Student: The target is an ester cyclase from unclassified Anaerolineae, possibly just one domain of it: MSVREIAESFTKAMNSGDWEKVESFLSEDFKFMGPVPEPMSGKQWVRLSKSMLRAFPDIQYHFRIDSIEGDVVRTTTRLTGTHTGGLDLTAMGLGVIPATGISFSNPEEEGEAVVKGDKVVSLHVKSVEGSGLMGILQKIGVEVPVK

The starting minibinder is: SERKEWARFLSKLAQKQLKKVDQNDPDVKEAKEKFLKAKEEVQEATEEEVAEAYKEFKKRFQELLEVIQKQLNQ

All structures and outcomes here are computed, and no experiment backs any statement about binding.

The first design is Y54L. The binder's Y54, on helix 3, rests against the target's P37. Does this swap tend to improve or spoil predicted binding?

Tutor: It spoils it badly, leaving no reliable placement on the target. Aromatic rings stack well against proline, and leucine probably cannot supply that flat face. The starting design remains the incumbent.

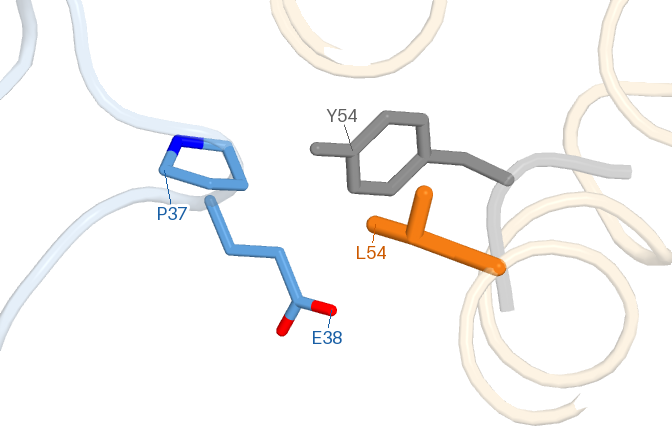
Y54L beside target P37 and E38, with the old side chain gray, the new one orange and target residues blue. Throughout, dashed lines are the polar contacts of just the one model drawn; the text goes by what most predictions agree on, which may be fewer bonds.

Student: The binder's E2, on helix 1, hydrogen-bonds to target S127, and Y54 meets P37. Does E2I+Y54W lose predicted affinity?

Tutor: No, it gains, and becomes the incumbent. I2 lies against target P35, while W54 covers P37 and E38 and hydrogen-bonds to E38. The binder's R3 and W6 also gain hydrogen bonds to the backbone of P37 and P35, respectively. The pair seems to fit this proline-rich loop better, though neither swap can take the credit alone.

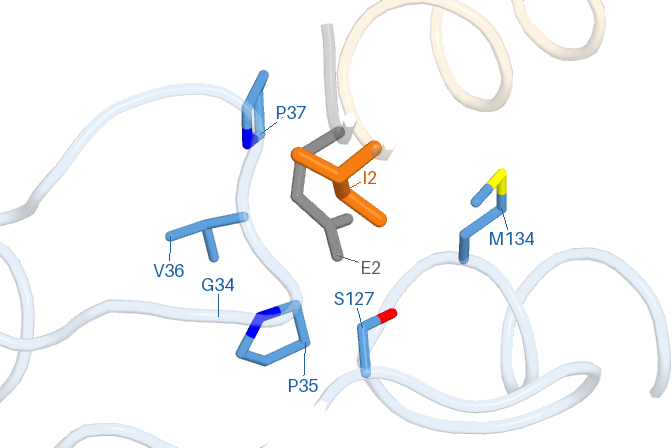
E2I near target P35, P37 and S127.

Student: F9, on binder helix 1, sits against the target's helical M134, L137 and Q138. Does F9M make a weaker binder in the model?

Tutor: Yes, weaker. Methionine keeps those neighbors and reaches target V142, but the binder shifts and W54 no longer nestles against E38. A rigid ring may hold the helix in place better than a flexible chain.

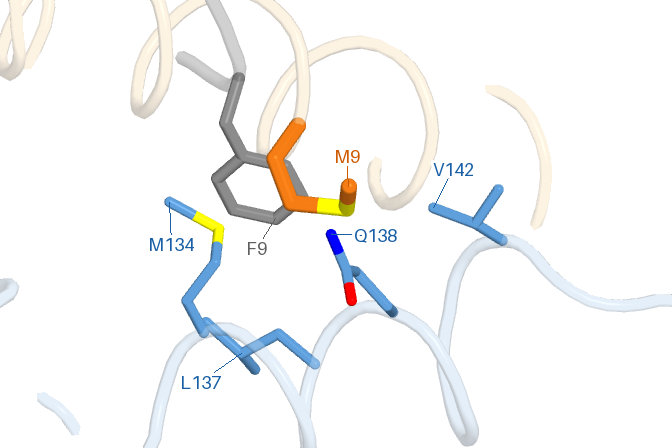
F9M with target M134, L137, Q138 and V142.

Student: On helix 1, W6 bonds to the target's P35 backbone and touches P37, M92, L133 and M134, while Q17 touches V144. Is W6L+Q17F expected to help or harm binding?

Tutor: It harms it greatly. L6 retains only P37 and M134, F17 moves to target I97, P98 and T100, and the binder settles differently, losing R3's hold on P37. Leucine lacks tryptophan's breadth and its ring NH, a plausible cause, though Q17F may contribute.

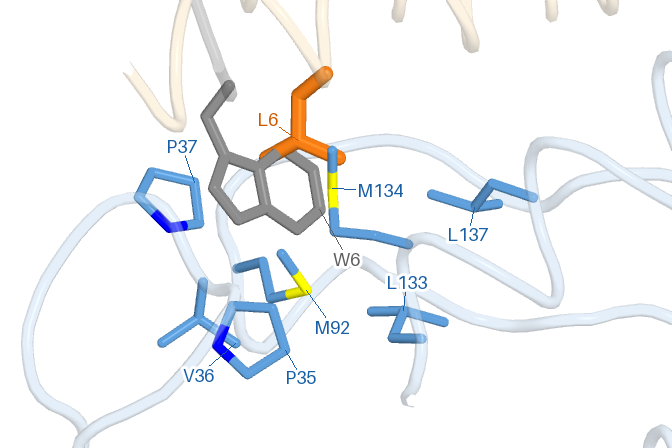
W6L among target P35, P37, M92, L133 and M134.

Student: F61, on binder helix 3, leans on target L94. Does the F61Y variant lose computed affinity?

Tutor: Yes, affinity is lost. Tyrosine still touches L94, so the contacts don't explain it. Perhaps its hydroxyl is poorly accommodated in greasy surroundings.

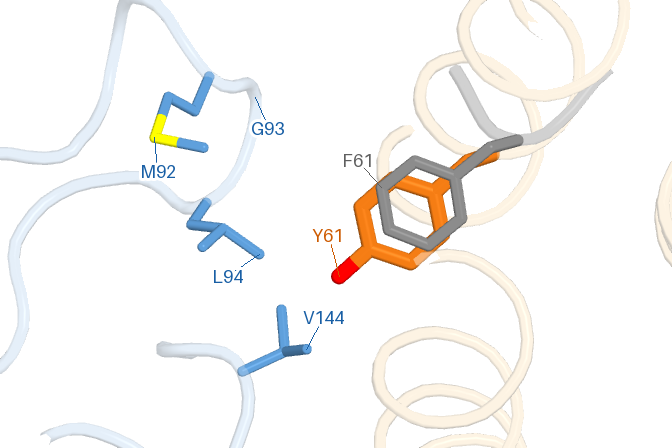
F61Y near target M92, G93 and L94.

Student: The binder's R3 lies against target P37 and bonds to its backbone, and E5 only grazes M134. Is R3T+E5F predicted to bind more weakly?

Tutor: Yes, far more weakly, with no trustworthy bound arrangement. Threonine is a poor helix former and phenylalanine adds bulk at the interface's edge, so either could be responsible.

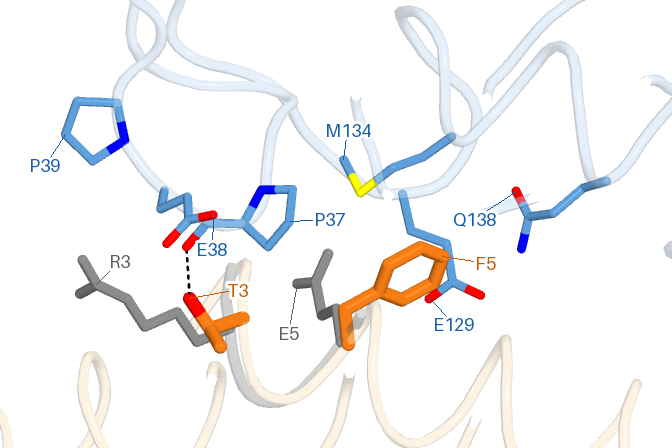
R3T and E5F near target P37 and M134.

Student: I2 rests on target P35, and W6 spans P35, P37, M92, L133 and M134. Does I2S+W6L improve or spoil modelled binding?

Tutor: It spoils it severely, and the binder finds no convincing position. Both swaps remove nonpolar surface from the start of helix 1. Both designs containing W6L fare very poorly, which casts suspicion on it without isolating it.

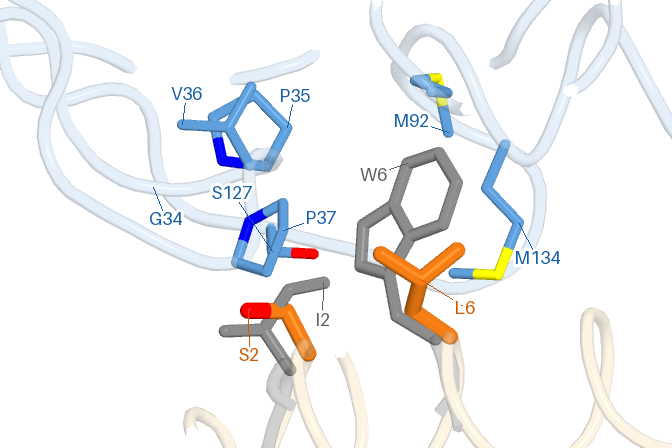
I2S+W6L laid onto the earlier design's pose, near target P35, P37, M92 and M134.

Student: Back to R3, with its backbone bond to target P37. Does R3A cost predicted affinity?

Tutor: No, affinity is roughly preserved, and the incumbent stays. Alanine still touches P37, although that bond disappears, as does W54's bond to E38. Neither seems essential. This hints that the trouble with R3T+E5F goes beyond simply losing arginine.

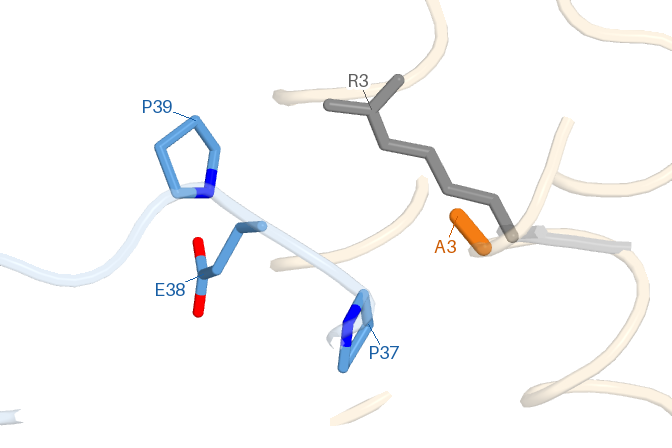
R3A beside target P37, E38 and P39.

Student: I2E replaces the isoleucine against target P35 with the original glutamate. Does that make a weaker binder in the predictions?

Tutor: Yes, much weaker, and no dependable complex emerges. With W54 present, I2 evidently matters, probably because a nonpolar side chain suits the proline ring better than a charged one. The starting design does dock with E2, however, so the penalty seems to depend on context.

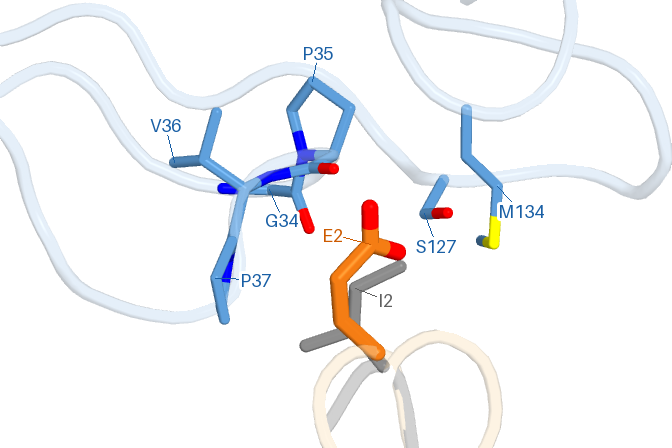
I2E laid onto the earlier design's pose, near target P35 and S127.

Student: F9Y adds a hydroxyl to the ring touching target M134, L137 and Q138. Does it tend to help or hurt predicted binding?

Tutor: It tends to hurt. The same three neighbors remain, so contacts offer no explanation. Burying a hydroxyl may be costly here, and phenylalanine outdoes both methionine and tyrosine.

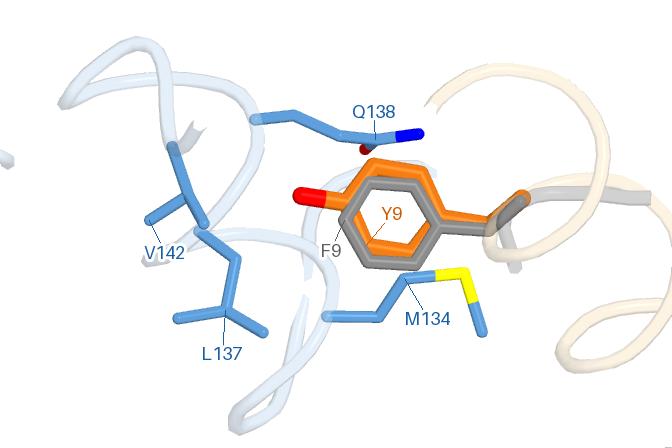
F9Y with target M134, L137 and Q138.

Student: Q17 touches target V144, and W54 lies over P37 and E38, bonding to the latter. Does Q17M+W54E lose modelled affinity?

Tutor: Yes, a great deal, and its placement becomes unreliable. Glutamate removes the ring from P37 and would put a negative charge near E38. That fits the Y54L result, although Q17M cannot be cleared.

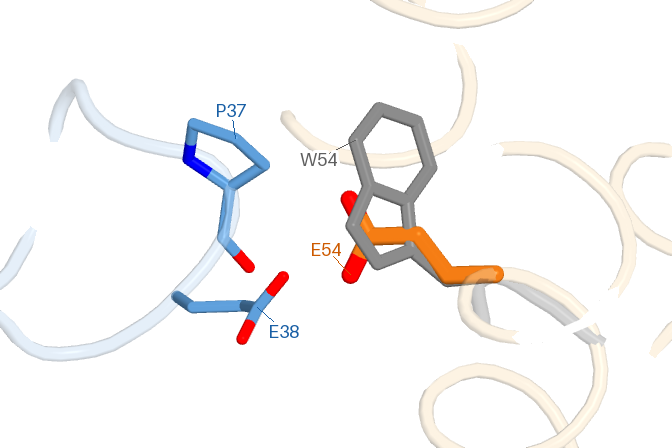
W54E laid onto the earlier design's pose, beside target P37 and E38.

Student: On helix 1, E5 just brushes target M134, and K16 has no lasting partner. Does E5Q+K16M weaken computed binding?

Tutor: No, binding is about unchanged. Q5 settles against M134, and M16 reaches target E143 and V144. These peripheral contacts may add little, or the swaps may offset each other. Neither is carried forward.

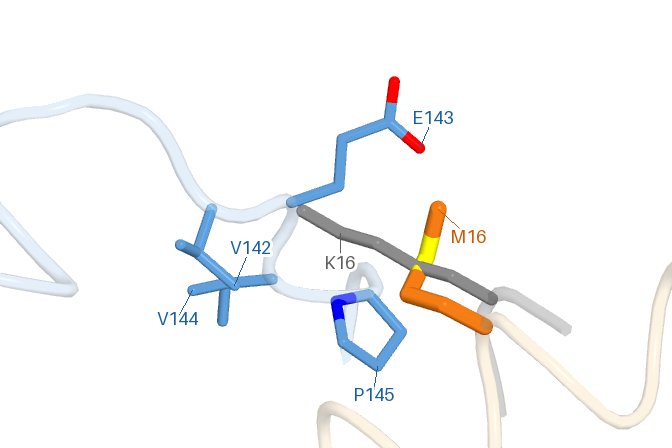
K16M near target E143 and V144.

Student: And E5I alone, at that glancing contact with M134? Is it predicted to improve or spoil binding?

Tutor: It spoils it. Isoleucine makes fuller contact with M134, so the contacts don't account for the drop. This edge position may prefer a polar residue, consistent with the designs carrying glutamine and phenylalanine there.

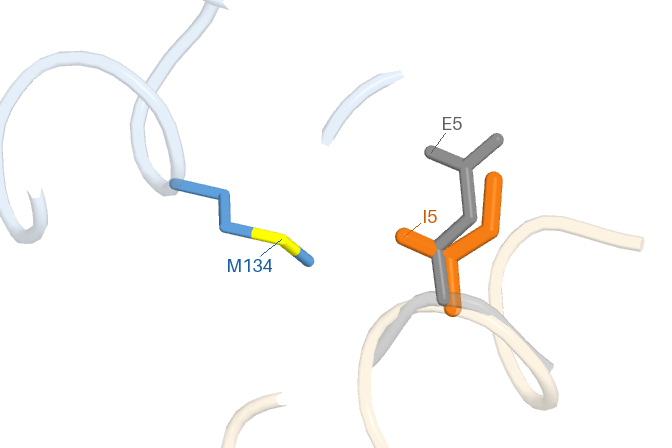
E5I beside target M134.

Student: L10, on helix 1, scarcely reaches target M92 and L94, and Q69, on helix 3, touches K147. Does L10Y+Q69R give up predicted affinity?

Tutor: No, it gains and becomes the incumbent. Y10 lies against L94 and hydrogen-bonds to the M92 backbone. R69 bonds to the target's P145 backbone and rests along V146. The binder's Q17 also reaches V146, and Q62 bonds to the G93 backbone. Longer side chains that donate hydrogen bonds plausibly suit these loops, where backbone carbonyls are available, but the two swaps' shares are unknown.

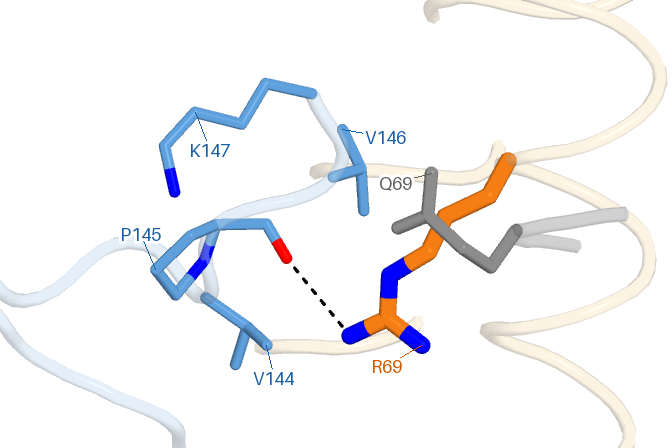
Q69R near target P145, V146 and K147.

Student: I2 sits on target P35, and F61 on L94. Does I2Q+F61V make a weaker binder in the model?

Tutor: Yes, weaker. Q2 trades P35 for hydrogen bonds to target S127 and the G34 backbone, and the binder's K16 forms a salt bridge with E143. But V61 falls short of the target, and Q62 loses its bond to G93. The new polar contacts apparently don't repay what is lost, though the blame can't be divided.

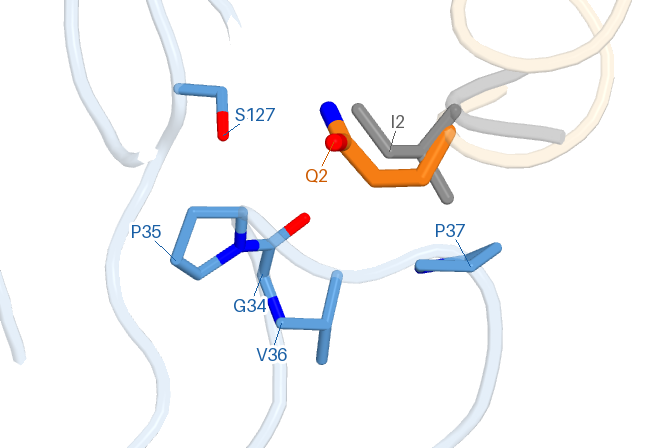
I2Q near target G34, P35 and S127.

Student: On helix 3, F61 meets target L94 and L65 meets V144. Does F61L+L65Y help or harm expected binding?

Tutor: It harms it. L61 has no steady target contact, and Y65 finds no partner beyond V144. E5 moves against M134, while Q62 lets go of G93. Either a gap at 61 or extra bulk at 65 could be the cause.

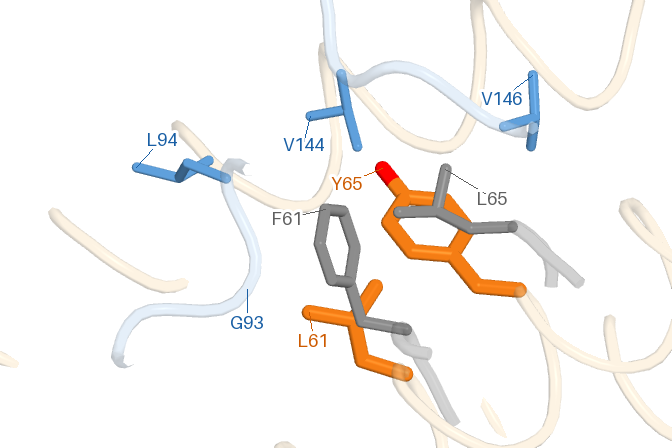
F61L+L65Y near target G93, L94 and V144.

Student: Then take F61L alone, changing only the ring against L94. Is predicted affinity lost?

Tutor: No, it is about preserved, so the incumbent stays. The L94 contact and Q62's bond go, while E5 gains M134 and F9 gains V142, perhaps compensating. The ring seems dispensable, which points to L65Y as the liability in the previous design, at least alongside L61.

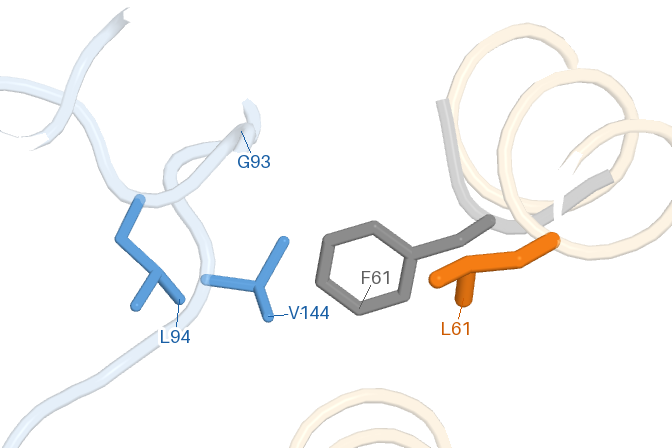
F61L near target G93, L94 and V144.

Student: R3 lies against target P37 and bonds to its backbone. Does R3K make a weaker binder, by prediction?

Tutor: No, a stronger one, and it becomes the incumbent. Lysine keeps the backbone bond but no longer lies against the proline. The contacts don't explain the gain, especially as alanine is tolerated. The slimmer tip may simply fit more easily.

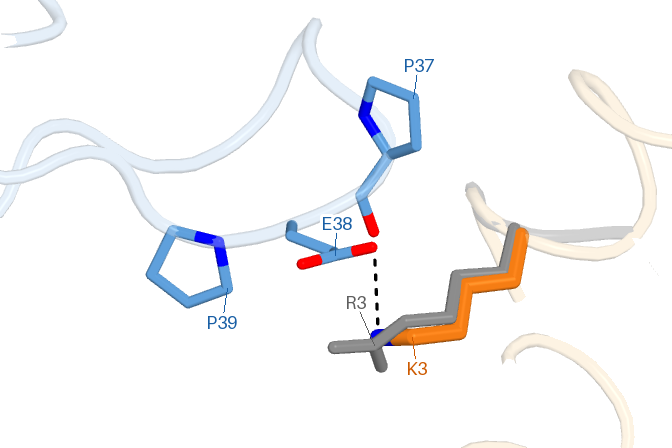
R3K beside target P37, E38 and P39.

Student: Which design is best overall?

Tutor: That one, combining E2I+R3K+L10Y+Y54W+Q69R. It has a confidently modelled interface and is predicted to bind far better than the start: SIKKEWARFYSKLAQKQLKKVDQNDPDVKEAKEKFLKAKEEVQEATEEEVAEAWKEFKKRFQELLEVIRKQLNQ

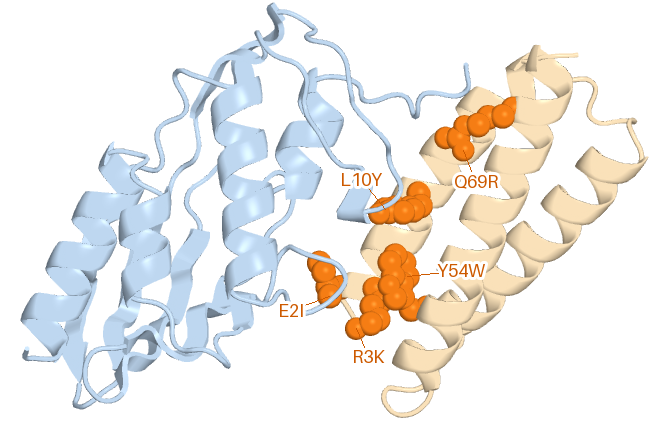
The final complex, with the target pale blue, the binder pale orange and side chains that differ from the start as orange spheres.

Student: So what does this target want from a binder?

Tutor: At the target's P35–E38 loop, the predictions favor nonpolar I2, an aromatic ring at 54, and lysine at 3 reaching the backbone, with the binder's K58 pairing with E38. W6 bridges that loop to M92 and the target helix carrying M134 and L137, where F9's plain ring does best.

Further along, they favor Y10 and R69, tested only together, bonding to the backbone at M92 and P145. The binder's L13, L65, I68 and L72 give nonpolar cover to target V142, V144 and V146. Position 61 accepts phenylalanine or leucine.

They disfavor glutamate at 2 alongside W54, isoleucine at 5, methionine at 9, tyrosine at 9 or 61, and losing the ring at 54. Shrinking W6 and enlarging L65 also look risky, though both appear only in paired swaps. Extra contacts alone do not guarantee better predicted binding.